User: The target is sarcosine oxidase subunit gamma from Bradyrhizobium: MQRPATLVQLTARRGQQPALAAAIWQRLQLNLPQPGHSTSDGAYTLIWIQPGGWLLQAPADIGNAFSVQLKSALAGIAAVVDQSHGKCVLQVSGLSTLEVFARCCRLDLHPRVFDAGRCAVTLVARVSCVLRQVDATPCFDLIVASTFEMWLLEELQEASHAFGSRFIPANAVVGM

The starting design is a 69-residue minibinder: SNYMEEREALIDQFFEDYEKLMKKHPAPWVDDDDDDDDDELEKKERKRNMLVKRLFENFFADLKDLEAQ

Backbone model:
């Protein structure tokens, strides 16, 4: 099952983080998340990635005008960089997901310390990814440079063979 | 066998080259008092992504050739 997305990186200009928070609230009715967290209303998701920096995930079918309108709305407040073509989102779910990640990610993803909405920039199969827990069923999003999609799918498939996991290639939901 | 050693060497070499490439072409939106506009930042990001893609494609082709042996 595919979770397509429009991805935009937001980087607050110097001194403008409060203005960015206000503008994002006014436009989207979402709060900028704190470090290590994400905020979502089901259609839009904001993911903290670094000091002063967030990813905004919008519905994939929202169209190219969204990023252009956002650049205009945030002029002087934040740099707005369209990442929809440079990044892809892989969704990993299923009963064995944590066991699969234990083979290829050094982060402790146990729900007691990494619950829904938590995120981190971390290595998965040696590749830097934004890892976000969607829910405790469990379901995770991996956001990664599109170049590494095939590598990551193959590495996750390799790690999942012992657990009967299923992958849907390219722009796919990875289920365990 | 020789396959596993060759595979590991290819992977290690790729990630070494990747790290060097990332140091030479750091993320263009890192705060450094540059007043590049959004279009210029996107252009720098596309160039960086193109260089990474080329490096990866060469590596991945070599890896698949080794596997097909």
């Amino acid at each position: 099952m595919q979770r397509p997305a429009t991805l935009v990186q937001l980087t607050a200009r110097r001194g403008q983080q409060p203005a960015l928070a206000a503008a994002i609230w006014q436009r989207l009715q979402l709060n900028l998340p704190q470090p290590g967290h994400s905020t979502s209303d089901g259609a839009y998701t904001l993911i903290w990635i670094q000091p002063g920096g967030w990813l905004l995930q919008a519905p994939a079918d929202i169209g190219n005008a969204f990023s252009v309108q956002l650049k205009s709305a945030l002029a002087g407040i934040a740099a707005v960089v369209d990442q929809s073509h440079g990044k892809c989102v892989l969704q990993v779910s299923g009963l064995s997901t944590l066991e699969v990640f234990a083979r290829c990610c050094r982060l402790d993803l146990h729900p007691r310390v990494f619950d829904a909405g938590r995120c981190a920039v971390t290595l998965v199969a040696r590749v830097s990814c934004v890892l976000r827990q969607v829910d405790a069923t469990p379901c995770f999003d991996l956001i990664v440079a599109s170049t590494f999609e095939m590598w990551l799918l193959e590495e996750l498939q390799e790690a999942s063979h012992a657990f009967g996991s299923r992958f849907i290639p390219a722009n796919a939901v990875v289920g365990m | 066998s020789n396959y596993m050693e060759e595979r590991e060497a290819l992977i290690d070499q790729f990630f070494e080259d990747y790290e060097k490439l990332m140091k030479k072409h750091p993320a263009p939106w890192v705060d450094d008092d540059d007043d590049d506009d959004d279009d210029e930042l996107e252009k720098k990001e596309r160039k960086r992504n193109m260089l990474v893609k080329r490096l990866f494609e060469n590596f991945f082709a070599d890896l698949k050739d080794l596997e097909a042996q």

Where do they meet?

Expert: The binder's two helices cover a hydrophobic patch around target Phe148 and Trp151. The acidic start of helix 2 faces target Arg13, Lys71 and the strand carrying Val81, while the binder's connecting loop reaches target Gln9. Each binding verdict comes from a computed assessment of a predicted structure, with nothing measured.

User: What does D34I do in the first step?

Expert: It makes the design more likely to bind, by the model. In the binder's loop, Asp34 has no stable partner, whereas Ile34 rests against target Thr11 and hydrogen-bonds through its backbone to target Arg13. The branched hydrophobic side chain plausibly helps settle this very acidic loop. This design becomes the baseline.

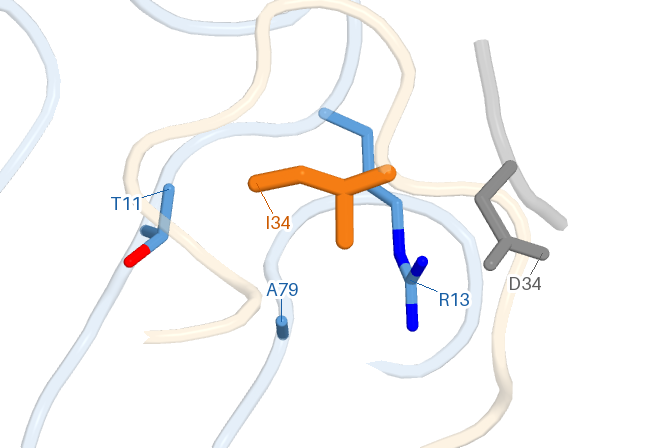
D34I near target Thr11, Arg13 and Ala79, with the old binder overlaid on the new pose, the old side chain gray, the new orange and target residues blue. Each close-up shows one of several predicted models, with close polar atoms joined by dashes; only those that persist from model to model count as bonds in the text.

User: What about Y18F/I34D/K43E?

Expert: Binding becomes much less likely in the model. In helix 1, Phe18 meets target Phe148 as tyrosine does, and binder position 43 engages nothing steadily either way. Asp34 surrenders the loop's new contacts, which probably contributes, though the substitutions are not separated.

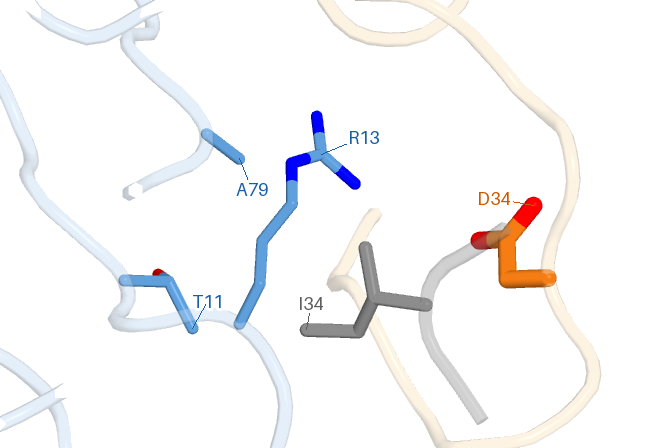
I34D beside target Thr11, Arg13 and Ala79.

User: And Y18D/L41V/F56D/F59Y?

Expert: The model finds this far less likely to bind and cannot place it reliably. In the baseline, binder Tyr18, Phe56 and Phe59 cover the aromatic patch, and Leu41 touches target Val81. Burying two aspartates against aromatic rings would be costly, a possible reason for the drop.

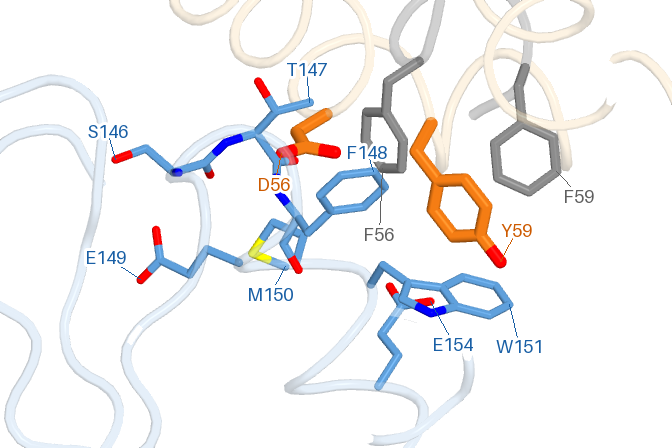
F56D and F59Y laid onto the earlier pose, near target Thr147, Phe148 and Trp151.

User: How does D32E/V52L/K53L fare?

Expert: It is much less likely to bind, by the model. The loop's Glu32 only grazes the target. In helix 2, Leu52 trades target Phe148 for Thr147, which Leu53 also presses against, while binder Phe56 and Phe59 lose target Trp151. The altered packing may tilt the helix off that ring.

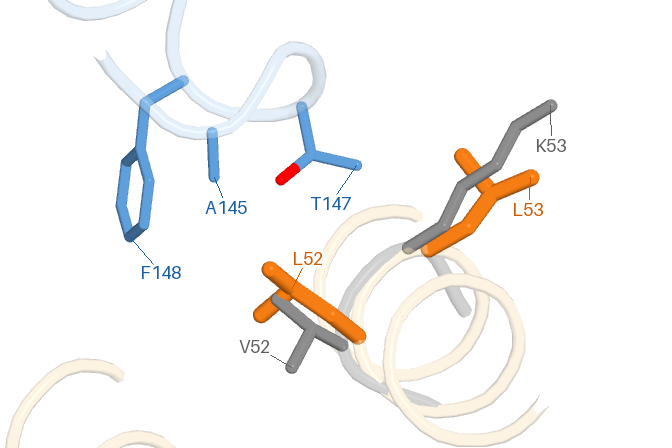
V52L and K53L with target Ala145, Thr147 and Phe148.

User: What happens with I11M/D12E/W29L/I34D?

Expert: Predicted binding is far less likely, and no dependable arrangement emerges. The substitutions touch two regions: helix 1, where Ile11 meets target Trp151 and Asp12 pairs with target Arg126, and the loop, where Trp29 and Ile34 lie on the target's strands. No single change can be blamed.

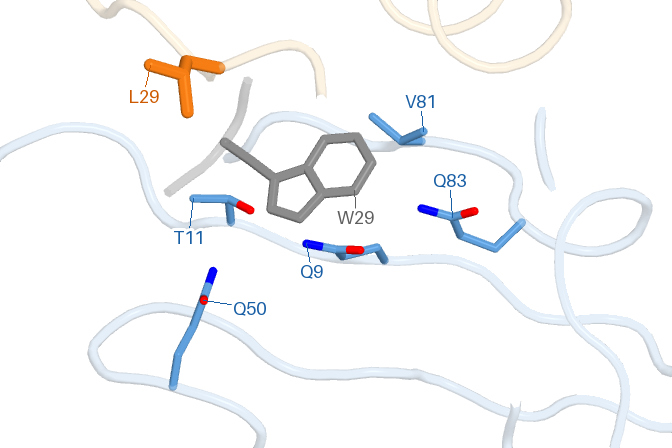
W29L near target Gln9, Gln50 and Val81.

User: What does D36L do?

Expert: The design is much less likely to bind, according to the model. Either residue at this loop position makes a backbone hydrogen bond to target Arg13. Nearby, the salt bridge to target Arg14 passes from binder Asp33 to Asp35, and Ile34 leaves target Thr11. Binder Arg7 also loses target Glu155. These shifts do not clearly explain so large a fall.

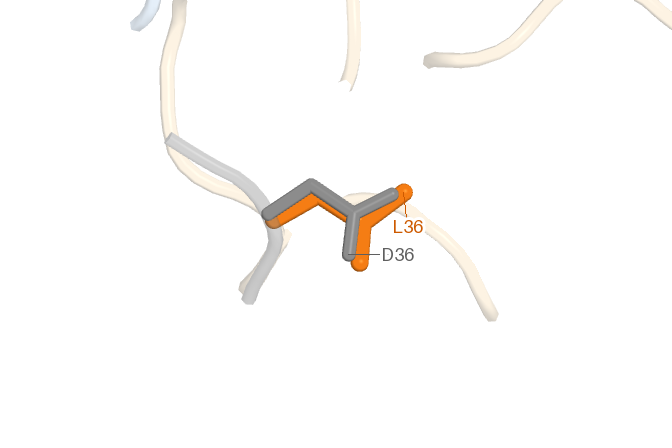
D36L, with no target residue close enough to draw.

User: And E42F?

Expert: By the model, binding is far less likely. Glu42, in helix 2, forms a salt bridge with target Lys71, lies against target Val81 and hydrogen-bonds to the backbone of target Asp82. Phenylalanine can supply neither polar interaction, which may be why the variant has no reliable placement.

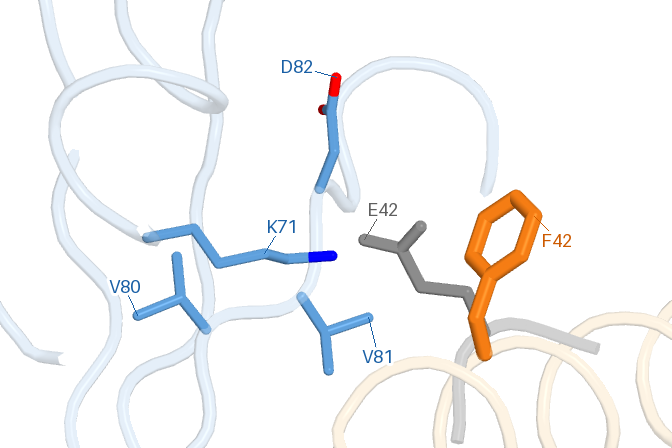
E42F among target Lys71, Val80, Val81 and Asp82.

User: What comes of F56S?

Expert: It leaves the design much less likely to bind in the model. From helix 2, Phe56 spans target Thr147, Phe148 and Trp151. Serine reaches only Thr147, adding a hydrogen bond there. Binder Phe60 picks up target Trp151, but the gains apparently cannot replace the ring's broad hydrophobic coverage.

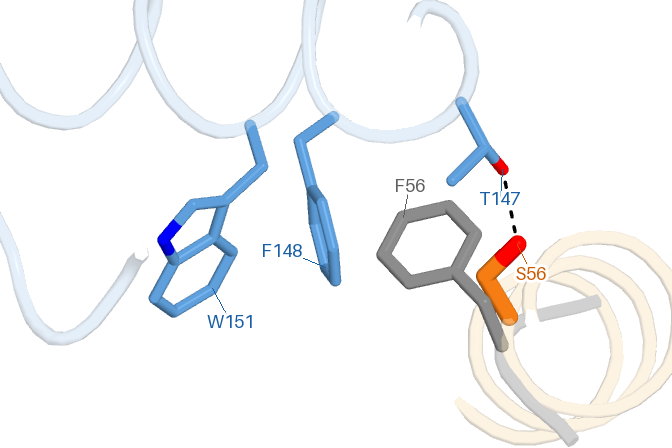
F56S facing target Thr147, Phe148 and Trp151.

User: How about W29L alone?

Expert: This one is about as likely to bind as the baseline, by the model. The loop's Trp29 lies against target Gln9 and Val81, while leucine makes no lasting contact, so that packing seems to contribute little. The baseline still carries only D34I.

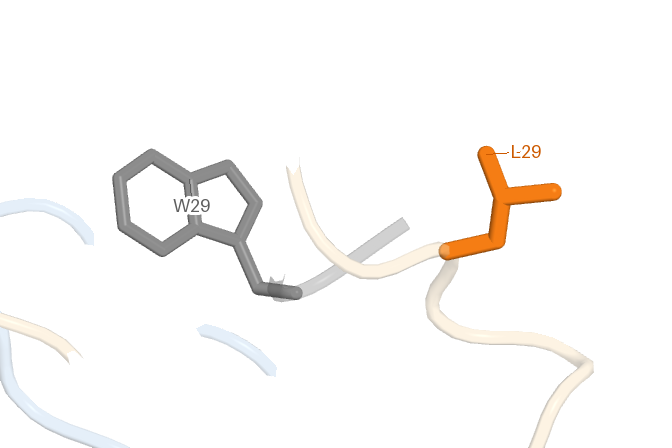
W29L, with the old binder overlaid on the new pose and no target residue near enough to draw.

User: What about I11P/D12H/I34R/F56W?

Expert: The model rates it far less likely to bind. Binder Trp56 keeps the patch contacts and adds a hydrogen bond to target Thr147's backbone, but Phe59 loses target Trp151. His12 replaces the salt bridge to target Arg126 with a hydrogen bond, and Arg34 only skims target Thr11. Pro11 still meets target Trp151 but, lacking a backbone amide hydrogen, may disrupt helix 1.

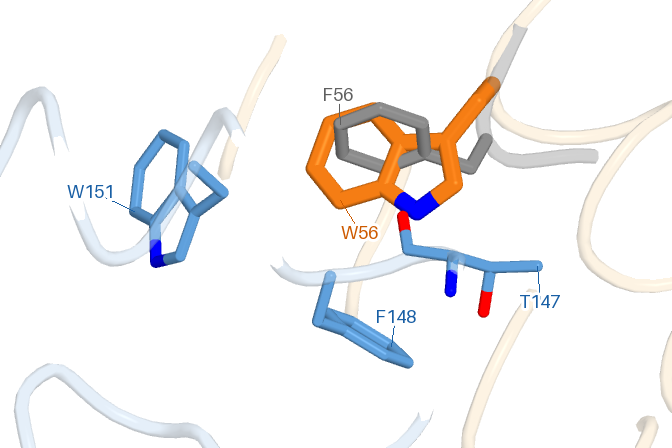
F56W against target Thr147, Phe148 and Trp151.

User: And D12P/F15Q/K53L/L63I?

Expert: Binding is much less likely by the model, with no trustworthy pose. Binder Lys53 and Leu63 are peripheral in the baseline, but Asp12 pairs with target Arg126, and Phe15 nestles among target Arg126, Val127 and Trp151. Removing that charge and ring while putting proline into helix 1 is a plausible cause.

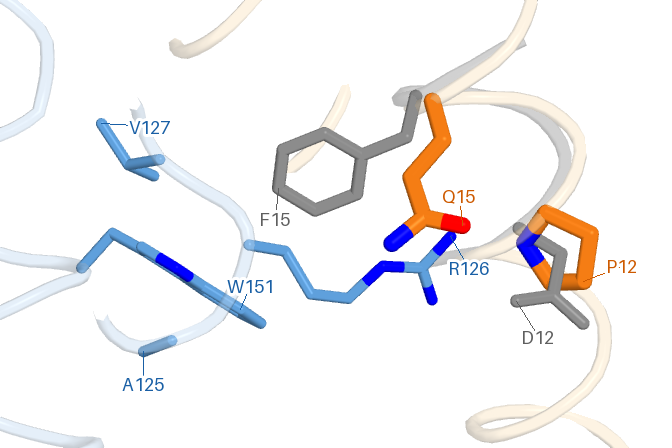
F15Q and D12P laid onto the earlier pose, near target Arg126, Val127 and Trp151.

User: What does Y18H/P28I/W29G/V52T do?

Expert: The result is more likely to bind, by the model. Where Pro28 has no steady partner, Ile28 takes over Trp29's contacts with target Gln9 and Val81 and adds a backbone hydrogen bond to target Gln50. Gly29 just brushes that glutamine, and its flexibility may help the loop fit. Binder His18 retains target Phe148, and Thr52 touches target Thr147 as well as Phe148. All four join the baseline, with the credit undivided.

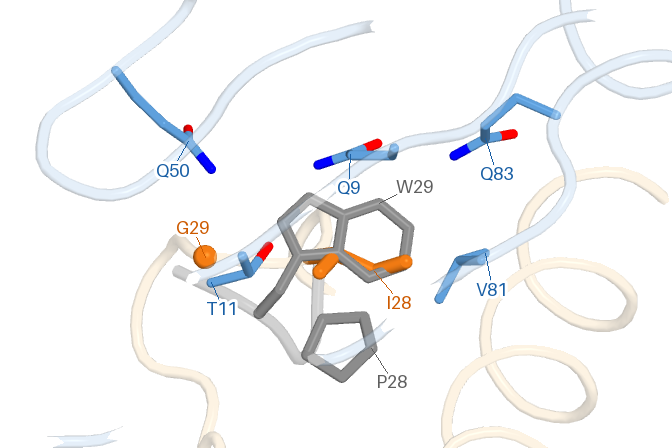
W29G and P28I near target Gln9, Gln50 and Val81.

User: How does D38T/K53L/F59H compare?

Expert: It is far less likely to bind in the model, which finds no convincing placement. Binder Asp38, early in helix 2, bridges target Arg13 and Lys71 and hydrogen-bonds to target Val80's backbone. Neutral threonine cannot form those salt bridges. Replacing Phe59 beside target Trp151, or Lys53 near target Thr147, may also matter.

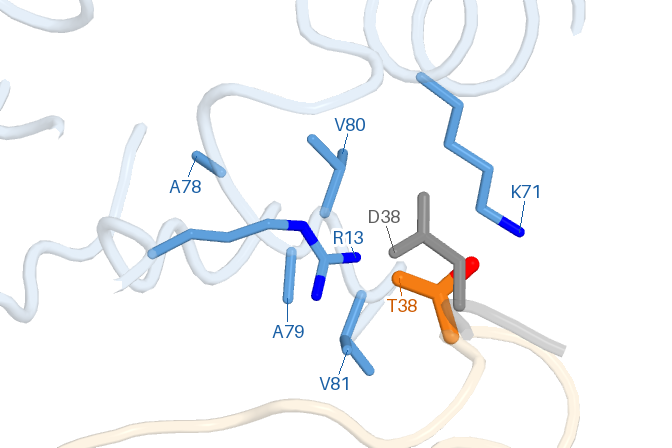
D38T near target Arg13, Lys71 and Val80.

User: And E42I?

Expert: The model makes this less likely to bind. Binder Ile42 only grazes target Val81 and lacks glutamate's links to target Lys71 and Asp82. Binder Asp38 loses its bridge to that lysine too. As with phenylalanine, a hydrophobic side chain seems a poor replacement for the acid.

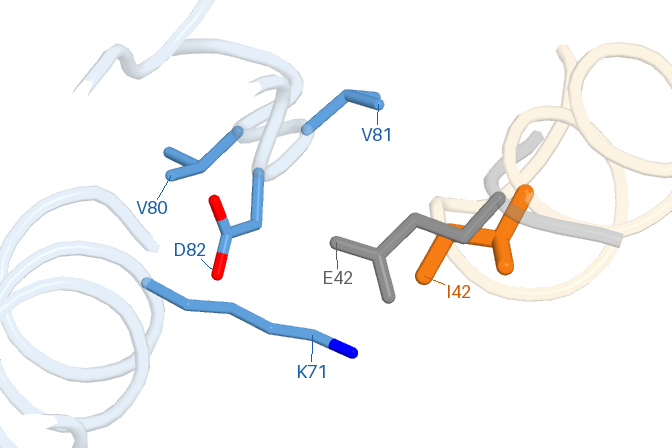
E42I beside target Lys71, Val81 and Asp82.

User: What about I28L/E42G/K53M/L63F?

Expert: Predicted binding is less likely. Binder Leu28 preserves isoleucine's contacts, Met53 leans more fully on target Thr147, and position 63 stays unengaged. Gly42 gives up the glutamate's polar interactions, and Asp38 again loses its bridge to target Lys71. The resemblance to E42I makes position 42 the likeliest cause.

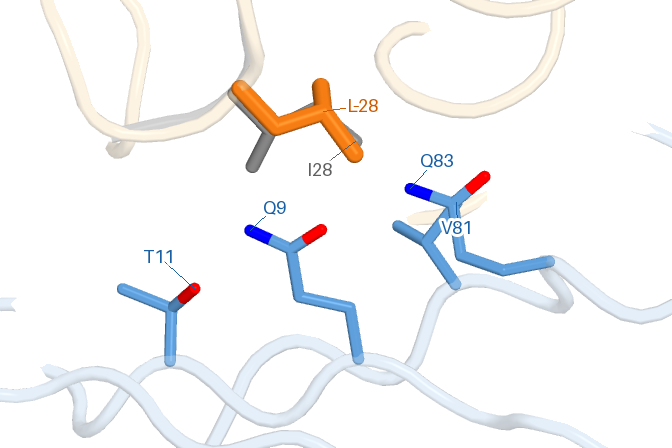
I28L with target Gln9, Thr11, Val81 and Gln83.

User: What happens with D36L/D37S/F60M?

Expert: Binding becomes more likely, by the model. In helix 2, Phe60 hardly reaches target Glu154, whereas flexible Met60 settles against target Trp151. The loop's Leu36 keeps the backbone bond to target Arg13, and Ser37 remains marginal. Binder Ile28 gains a backbone bond to target Gln9, while Glu42 loses its bond to target Asp82. Methionine's packing may help, but it is not isolated. Since D36L alone does badly in an earlier baseline, its effect seems to depend on context. All three carry forward.

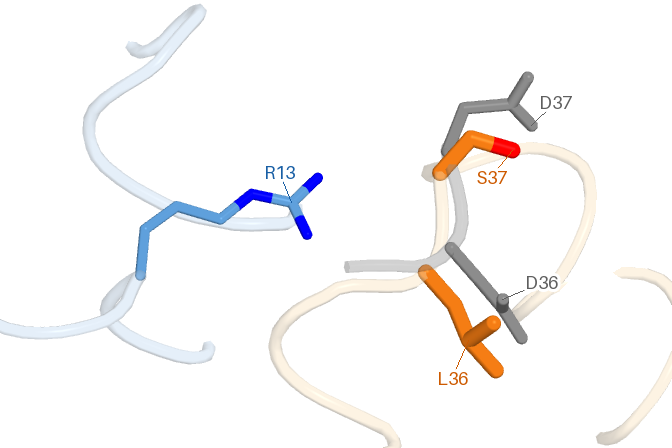
D36L and D37S beside target Arg13.

User: And F14S/D35Y/T52S?

Expert: This variant is less likely to bind, the model predicts. In helix 1, Ser14 loses phenylalanine's contact with target Phe148, and in helix 2, Ser52 only skims target Thr147 and Phe148. The loop's Tyr35 exchanges a salt bridge with target Arg14 for a hydrogen bond. Thinner packing and lost charge pairing could both contribute.

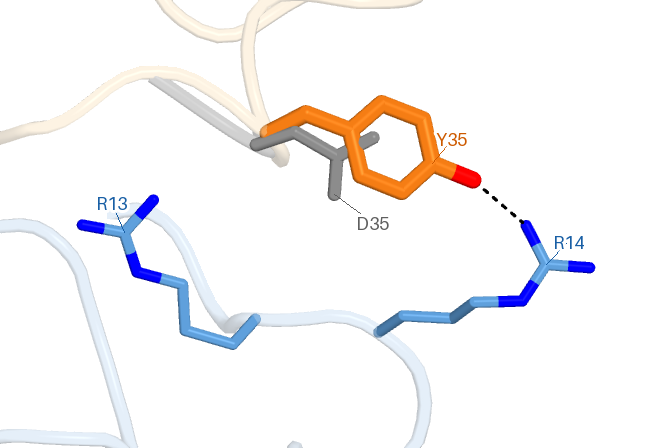
D35Y near target Arg13 and Arg14.

User: What does D38Y do?

Expert: It makes binding less likely in the model. Binder Tyr38 lies against target Lys71 and Ala79 and hydrogen-bonds to the backbones of target Lys71 and Ala78, but aspartate's salt bridges disappear. Binder Ile28 and Glu42 lose some packing as well. A compact acid appears better suited between the target's basic side chains.

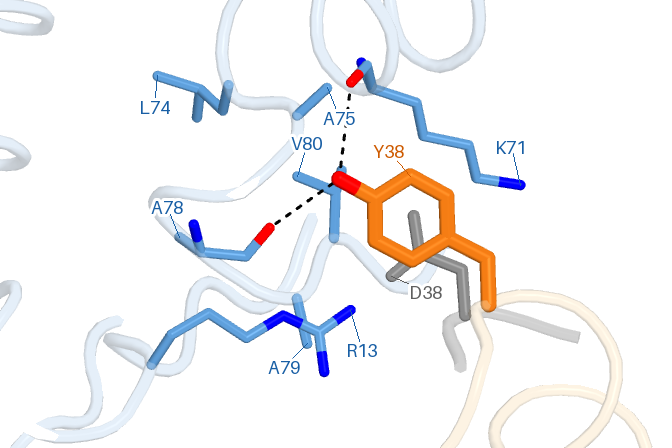
D38Y among target Arg13, Lys71, Ala78 and Ala79.

User: Which design comes out best overall?

Expert: The one carrying Y18H/P28I/W29G/D34I/D36L/D37S/V52T/F60M, which by the model is far more likely to bind than the start: SNYMEEREALIDQFFEDHEKLMKKHPAIGVDDDIDLSDDELEKKERKRNMLTKRLFENFMADLKDLEAQ

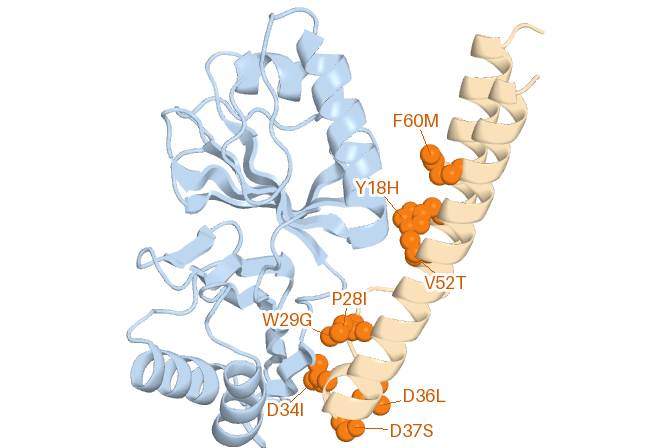
The whole final complex, with the target pale blue, the binder pale orange and side chains that differ from the start as orange spheres.

User: So what does this target want from a binder?

Expert: The predictions favor broad, mostly hydrophobic coverage of target Phe148 and Trp151. Binder Ile11, Phe14, Phe15 and His18 supply it from helix 1, and Thr52, Phe56, Phe59 and Met60 from helix 2. The most direct evidence is for a large side chain at 56.

They also favor acids facing the target's basic residues, especially binder Asp38 and Glu42 around target Arg13 and Lys71. Binder Asp12 and Asp35 pair with target Arg126 and Arg14, though neither is varied alone. In the loop, isoleucines at 28 and 34 combine side-chain packing with backbone hydrogen bonds.

The predictions argue against removing the charge at 38 or 42 and against shrinking Phe56 to serine. More tentatively, because those substitutions come in groups, they disfavor proline in helix 1, aspartates on the aromatic patch and paired leucines at 52 and 53.